The surface this nanobody covered on its target, a Bacillaceae head-tail connector protein, was mostly helical, mixing hydrophobic and polar side chains, with a loop along one edge.

Target sequence: MLELAKEYLRVDGNDEDLIIRSLIDTAKQYIKSATNVDYKEDNHAYKMVVLLLTTRWYENRNLVGKNDDLDYTISSMLLQIELDGDSREVN

Starting nanobody: QVQLQESGGGLVQAGGSLRLSCAVSGITFSILLVYWYRQAPGKQRELVAIINGDGTPYYADSAKGRFTISRDNTKNTVYLQMDNLKPEDTAVYYCNALVGFRHYWGQGTQVTVSS

The two are predicted to dock like this:
Amino acid sequence: MLELAKEYLRVDGNDEDLIIRSLIDTAKQYIKSATNVDYKEDNHAYKMVVLLLTTRWYENRNLVGKNDDLDYTISSMLLQIELDGDSREVN
Amino acid sequence: QVQLQESGGGLVQAGGSLRLSCAVSGITFSILLVYWYRQAPGKQRELVAIINGDGTPYYADSAKGRFTISRDNTKNTVYLQMDNLKPEDTAVYYCNALVGFRHYWGQGTQVTVSS
């Protein structure tokens, strides 16, 4: 996950590893809280939302005073993760 | 309006200790992550420590073994305990909090470690 996130962010070297790793872990906690679904490497929708959140938070960490609205795409993907997780558990 | 206020800086002799506080106010969303950064004169800002919402700490190499980050969610406050301070720790220390989808910065607190 860390190396994949660094590739998406176009970050070279290891200087940002601590920040990016912390954002990945935070994104997993955020998705778990929103969906009640645990992260799995084979859940590609989940993996994509982790990367989208990590990337957005990383790029925005120096922005001051701007309003950021919840991205409707992220909200729709969270709902899909939740509904897919419920279907897997019911069966 | 979300505001961050650092406190606890000051002048201390080498080998001494300080405890910094970052109080977060004006929030309607959970604090997802708090960073401590520092910036010495003429240098780039560098990461010191991170604490996430569940209290998991992350430390830069310069901080490991000497600094401890913690949080008190009842007070929306994050602490940086700095022990065995060295002159090279002299900097302005800033907190940054991820609240909702936005990062917020404090104004910084000066830490000066004399030899």

Every verdict on binding here came from a prediction, and the structures too were computed rather than measured. Numbering runs sequentially along each chain, not by an antibody scheme.

## Design 1: L32I and R102L

The binder's L32, in CDR1, rested against target Y30 and W57, while its R102, in CDR3, hydrogen-bonded to target N67 and the K66 backbone. With both replaced, predicted binding went down from the start. No reliable pose emerged; losing arginine's hydrogen bonds may have mattered, but neither replacement was isolated.

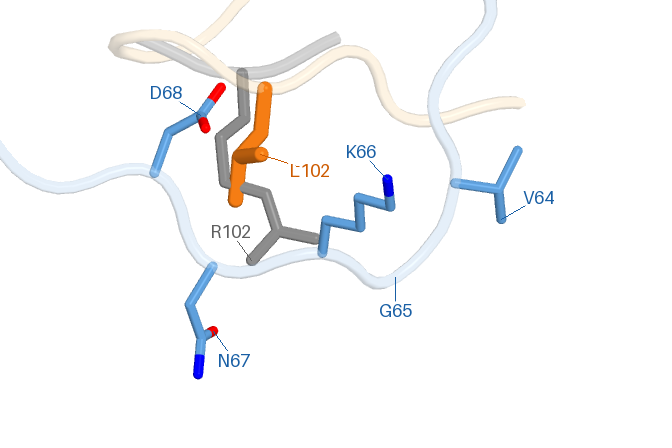
R102L laid onto the earlier pose near target K66 and N67, with the old side chain gray, the new one orange and target residues blue. Here and below, any dashes link polar atoms that lie close in one sampled model; the text goes by what most predictions agree on, which may be fewer bonds.

## Design 2: L33Y

In CDR1, L33 touched target L23. After this replacement, the binder showed a loss in predicted affinity relative to the start. Its placement was uncertain, but tyrosine may have been too bulky to sit against this helix.

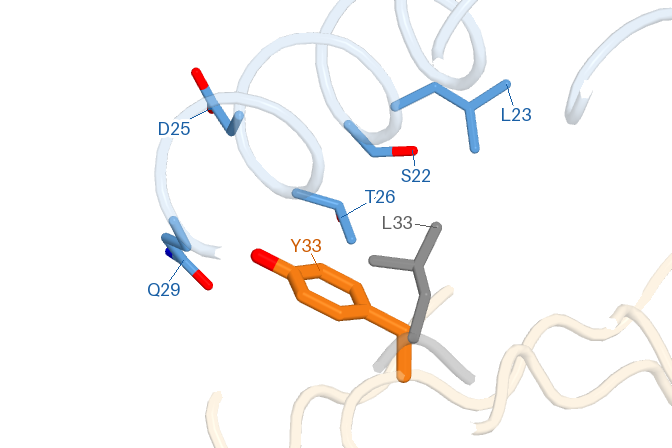
L33Y beside target S22, L23 and T26.

## Design 3: L33F and R102N

These replacements changed the leucine touching target L23 and the arginine bonded to the target loop. The variant was predicted to perform worse than the start and had no dependable pose. A ring at binder position 33 was again a suspect, though asparagine could have contributed.

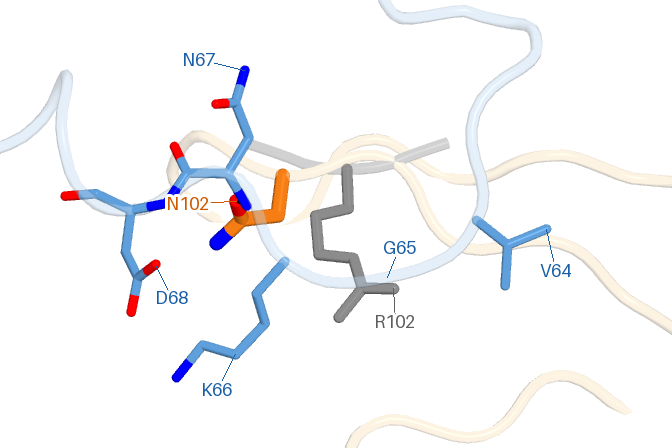
R102N beside the target loop from V64 to D68.

## Design 4: L98R

CDR3's L98 lay against target W57. Given arginine there, the binder was expected to bind worse than the start. The new contacts could not be trusted, but placing a charge against a largely nonpolar ring plausibly cost more than it returned.

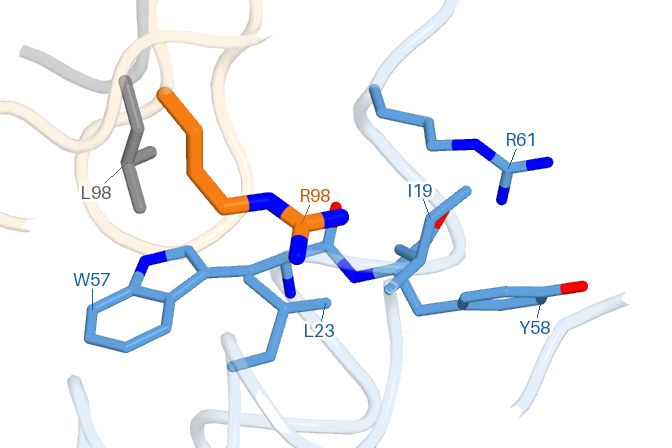
L98R overlaid on the earlier pose near target W57, Y58 and R61.

## Design 5: L32A and I50L

Binder L32 contacted target Y30 and W57, and CDR2's I50 covered target L18, I19 and S22. Modelling suggested far poorer binding than the start, with no convincing pose. Alanine removes hydrophobic surface and leucine shifts a branch point, so both patches may have loosened.

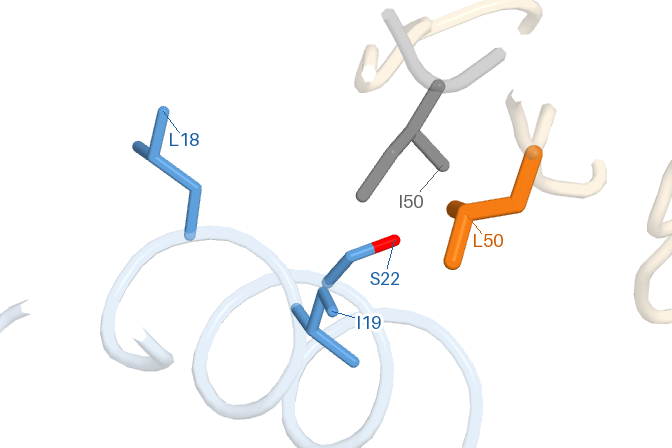
I50L beside target L18, I19 and S22.

## Design 6: N52E

CDR2's N52 only grazed target T26 and Q29. Glutamate there sent computed binding below that of the start. The pose was unresolved, and such faint original contacts did not explain the drop.

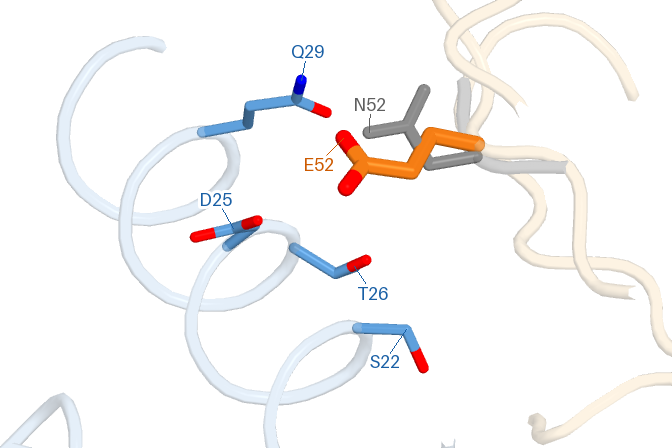
N52E overlaid on the earlier pose near target D25, T26 and Q29.

## Design 7: H103I

CDR3's H103 hydrogen-bonded to the backbone of target W57 and leaned on target R61. After H103I, the binder lost predicted affinity relative to the start. No trustworthy pose resulted, but isoleucine has neither a flat ring nor a hydrogen-bonding side chain, and either lack could have hurt.

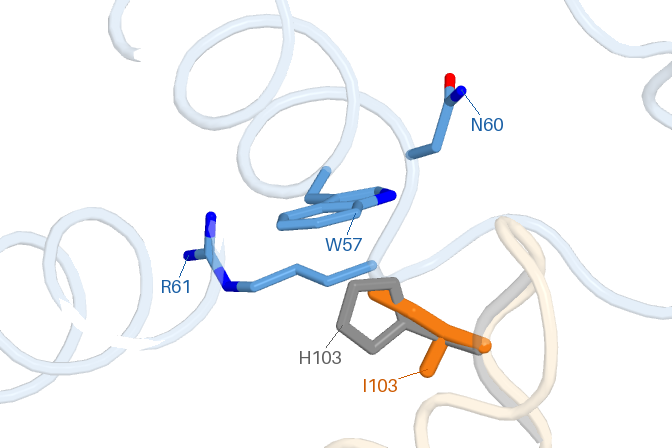
H103I overlaid on the earlier pose near target W57, N60 and R61.

## Design 8: L32G and F101V

Binder L32 met target Y30 and W57, while CDR3's F101 nestled among target Y30, L53 and L70. In the prediction, this variant performed far worse than the start and could not be placed reliably. Both replacements stripped away hydrophobic bulk, the likely cause, though their shares were unknown.

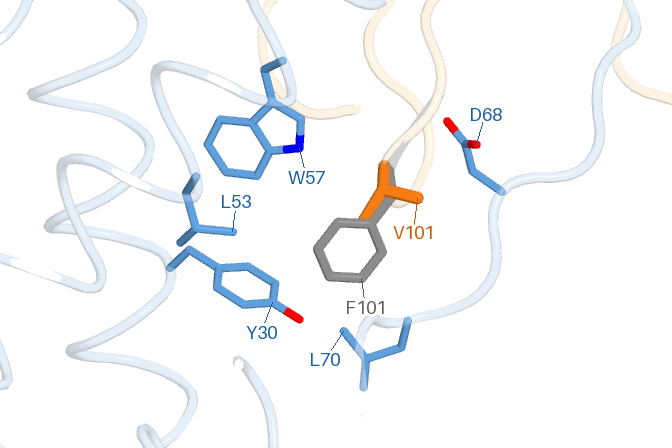
F101V overlaid on the earlier pose near target Y30, L53 and L70.

## Design 9: F29E and R102S

CDR1's F29 had no consistent target contact, whereas binder R102 bonded to target K66 and N67. Given this pair, the binder was expected to bind better than the start, and it became the best design so far.

Binder E29 also lacked a steady contact, while S102 lay against target K66 and hydrogen-bonded to the N67 backbone. A small hydroxyl side chain may have suited that loop, but the gain could not be assigned to serine alone.

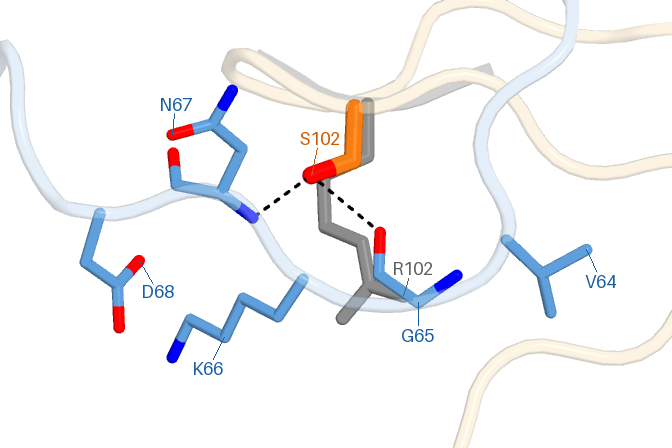
R102S beside target G65, K66 and N67.

## Design 10: Y58I and Y59W

In CDR2, Y58 covered target L18 and S22 and hydrogen-bonded to D25, while its neighbour Y59 just brushed target L18. The calculation suggested far poorer binding than design 9. With no credible pose, loss of the ring and hydroxyl at binder position 58 was a reasonable guess, though the bulky tryptophan could also have interfered.

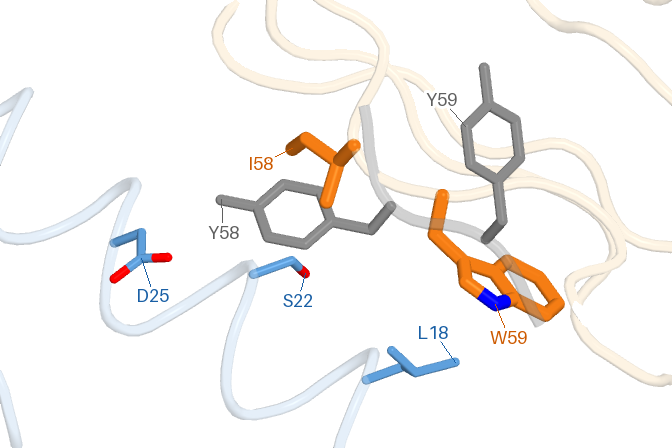
Y58I and Y59W near target L18, S22 and D25.

## Design 11: I50E and S102R

Binder I50 sat on target L18, I19 and S22, and binder S102 held the target loop. With these replacements, predicted binding fell far below design 9, leaving the pose in doubt. Arginine merely restored the starting residue, so I would suspect the charge facing a hydrophobic patch, although the two effects were not separated.

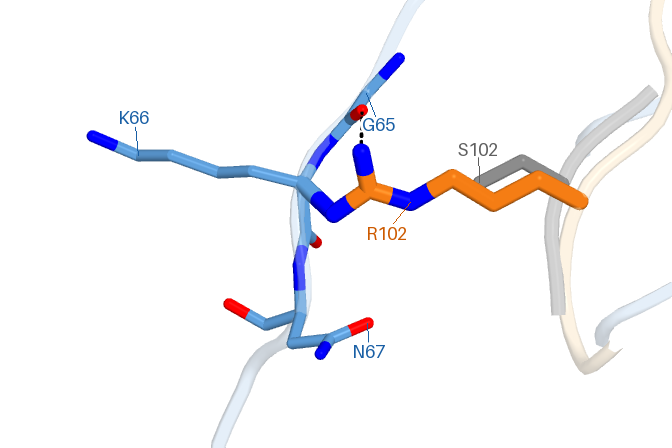
S102R beside target G65, K66 and N67.

## Design 12: S102G and H103F

Binder S102 engaged target K66 and N67, while H103 bonded to the target's W57 backbone and touched N60 and R61. After both replacements, computed affinity was about level with design 9, which was kept.

Glycine hardly reached target K66. Phenylalanine packed against target W57, N60 and R61, and its backbone bonded to that of target G65. These contacts may have offset the lost hydrogen bonds.

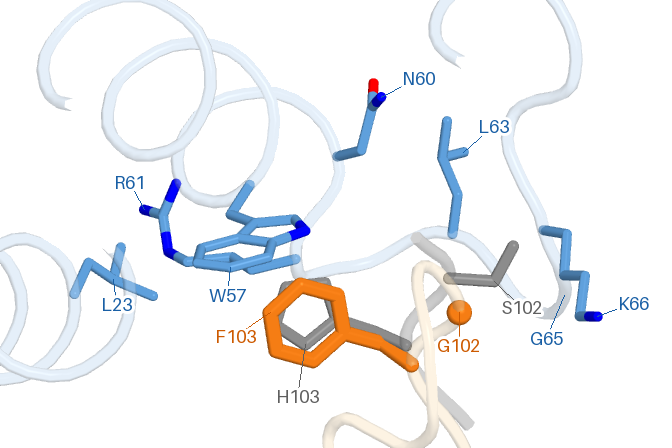
H103F and S102G near target W57, N60, R61, G65 and K66.

## Design 13: H103Y

This replacement changed only the histidine that bonded to target W57 and touched N60 and R61. The variant was predicted to perform better than design 9 and became the best design so far.

Tyrosine kept the hydrogen bond to the target's W57 backbone and packed against W57 as well as N60 and R61. The backbone of binder G100 also gained a bond to target W57. Tyrosine apparently combined phenylalanine's packing with histidine's hydrogen bonding.

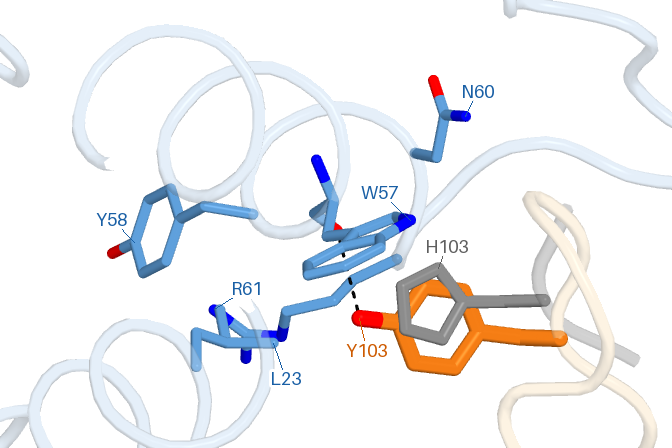
H103Y beside target W57, N60 and R61.

## Design 14: D54E

CDR2's D54 both touched and hydrogen-bonded to target Q29. Given the longer acid, the binder was expected to bind much like design 13, which stayed in place. Glutamate kept the contact without the bond, suggesting that this bond contributed little.

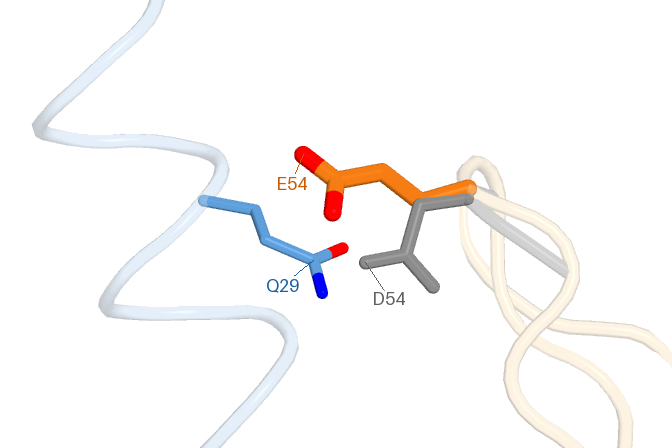
D54E beside target Q29.

## Design 15: L32G and G55S

Binder L32 now rested on target T26 and W57, and CDR2's G55 made no lasting target contact. Modelling suggested far poorer binding than design 13 and gave no reliable pose. Removing leucine probably cost packing, while serine might have strained a turn that favored glycine.

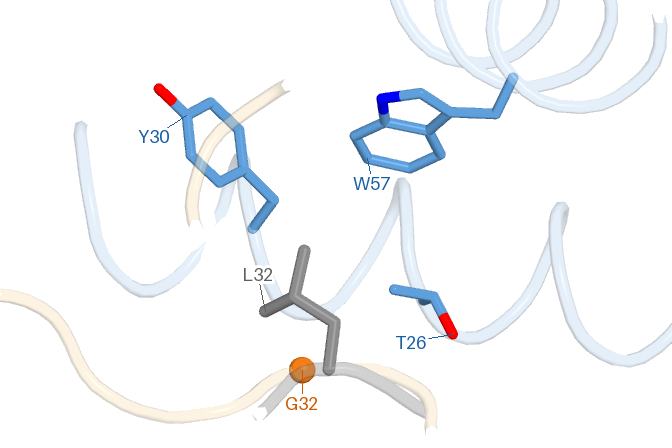
L32G near target T26, Y30 and W57.

## Design 16: Y103A

Binder Y103 spanned target W57, N60 and R61 and bonded to the W57 backbone. With alanine there, predicted binding dropped far below design 13.

Alanine only skimmed target N60. Elsewhere, binder G100 and S102 lost their bonds to target W57 and N67, and binder L33 lost contact with target S22. The ring seemed to brace the interface beyond its own contacts.

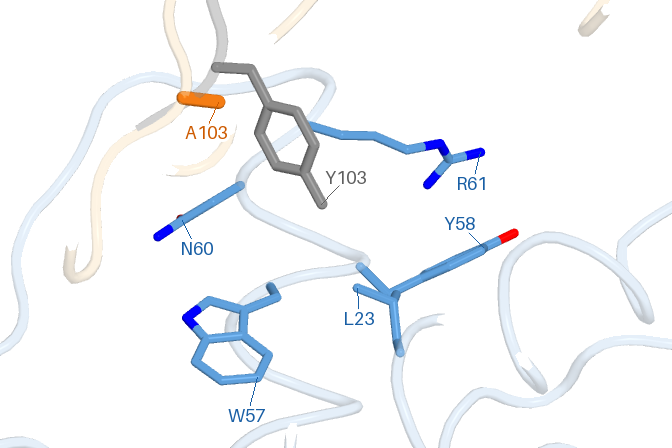
Y103A beside target W57, N60 and R61.

## Design 17: L33N and V99I

Binder L33 lay across target S22, L23 and T26, while CDR3's V99 had no persistent target contact. After these replacements, the binder gained predicted affinity over design 13 and became the best design so far.

Asparagine hydrogen-bonded to target S22 and T26, whereas isoleucine still made no steady contact. A compact amide plausibly suited those hydroxyl-bearing residues, although an indirect contribution from V99I remained possible.

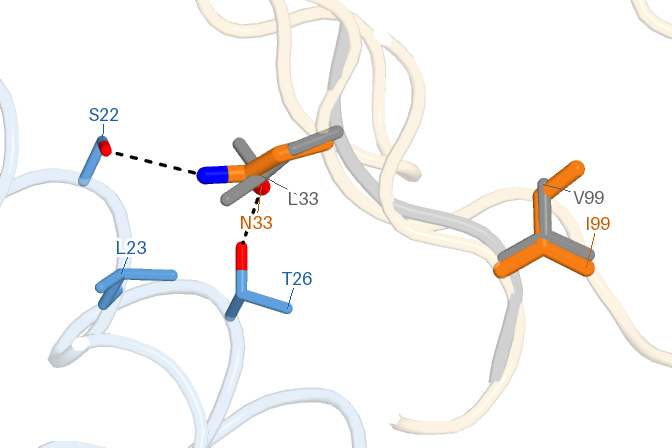
L33N and V99I, with target S22, L23 and T26.

## Design 18: E29K and I50L

Binder E29 sat near the similarly charged target D69, and binder I50 covered target L18, I19 and S22. The variant performed worse than design 17 in the prediction.

Lysine formed a salt bridge with target D68, but leucine lost contact with target I19. An exposed ion pair often earns little, so poorer hydrophobic fit may have outweighed it; neither replacement was tried alone.

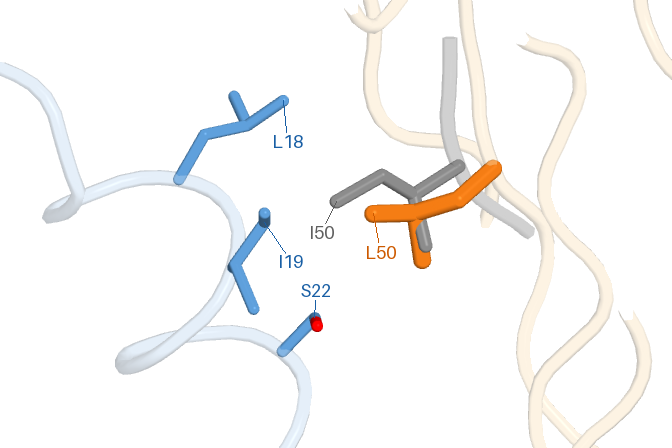
I50L beside target L18, I19 and S22.

## Design 19: L32G

Binder L32 still pressed against target T26 and W57. Given glycine there, the binder was expected to bind worse than design 17. Glycine made no stable target contact, and with no second replacement involved, the loss pointed to leucine's packing, perhaps along with added loop flexibility.

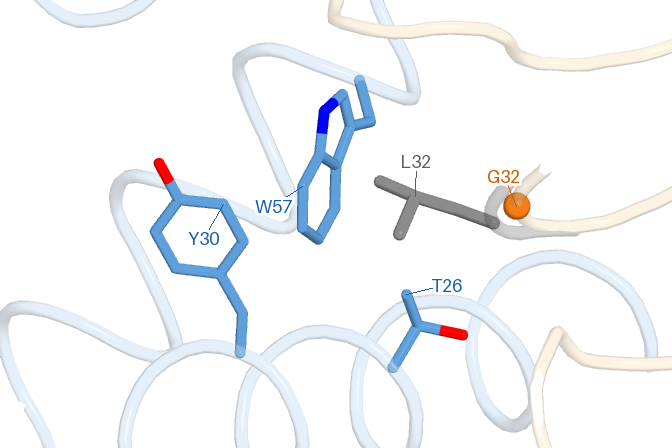
L32G near target T26, Y30 and W57.

## The overall best design

Design 17 came out best, carrying F29E, L33N, V99I, R102S and H103Y, and was predicted to bind far better than the start, with a confidently modelled interface.

Final sequence: QVQLQESGGGLVQAGGSLRLSCAVSGITESILNVYWYRQAPGKQRELVAIINGDGTPYYADSAKGRFTISRDNTKNTVYLQMDNLKPEDTAVYYCNALIGFSYYWGQGTQVTVSS

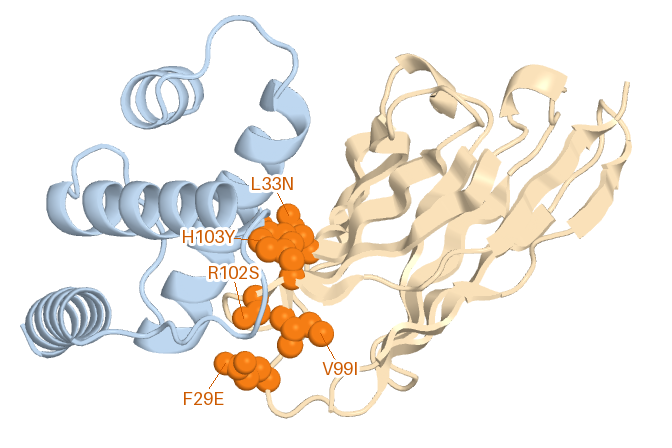
The final complex, with the target pale blue, the binder pale orange and side chains that differ from the start as orange spheres.

The predictions favored covering two hydrophobic patches. Around target W57, the binder used L32, L98 and F101, plus a ring at position 103, best a tyrosine that could also bond to the target backbone. Around target L18 and I19, it used Y35, framework L47, I50 and Y58, the last also bonding to target D25. Small polar residues were favored at binder position 33, facing target S22 and T26, and at 102, facing the loop, though each arrived with another replacement. Binder position 54 accepted either acid.

The predictions argued against shrinking binder L32 or Y103, or introducing a ring at 33, arginine at 98 or glutamate at 52. Less directly, since the evidence came from paired replacements, they favored leaving binder I50, Y58 and F101 intact.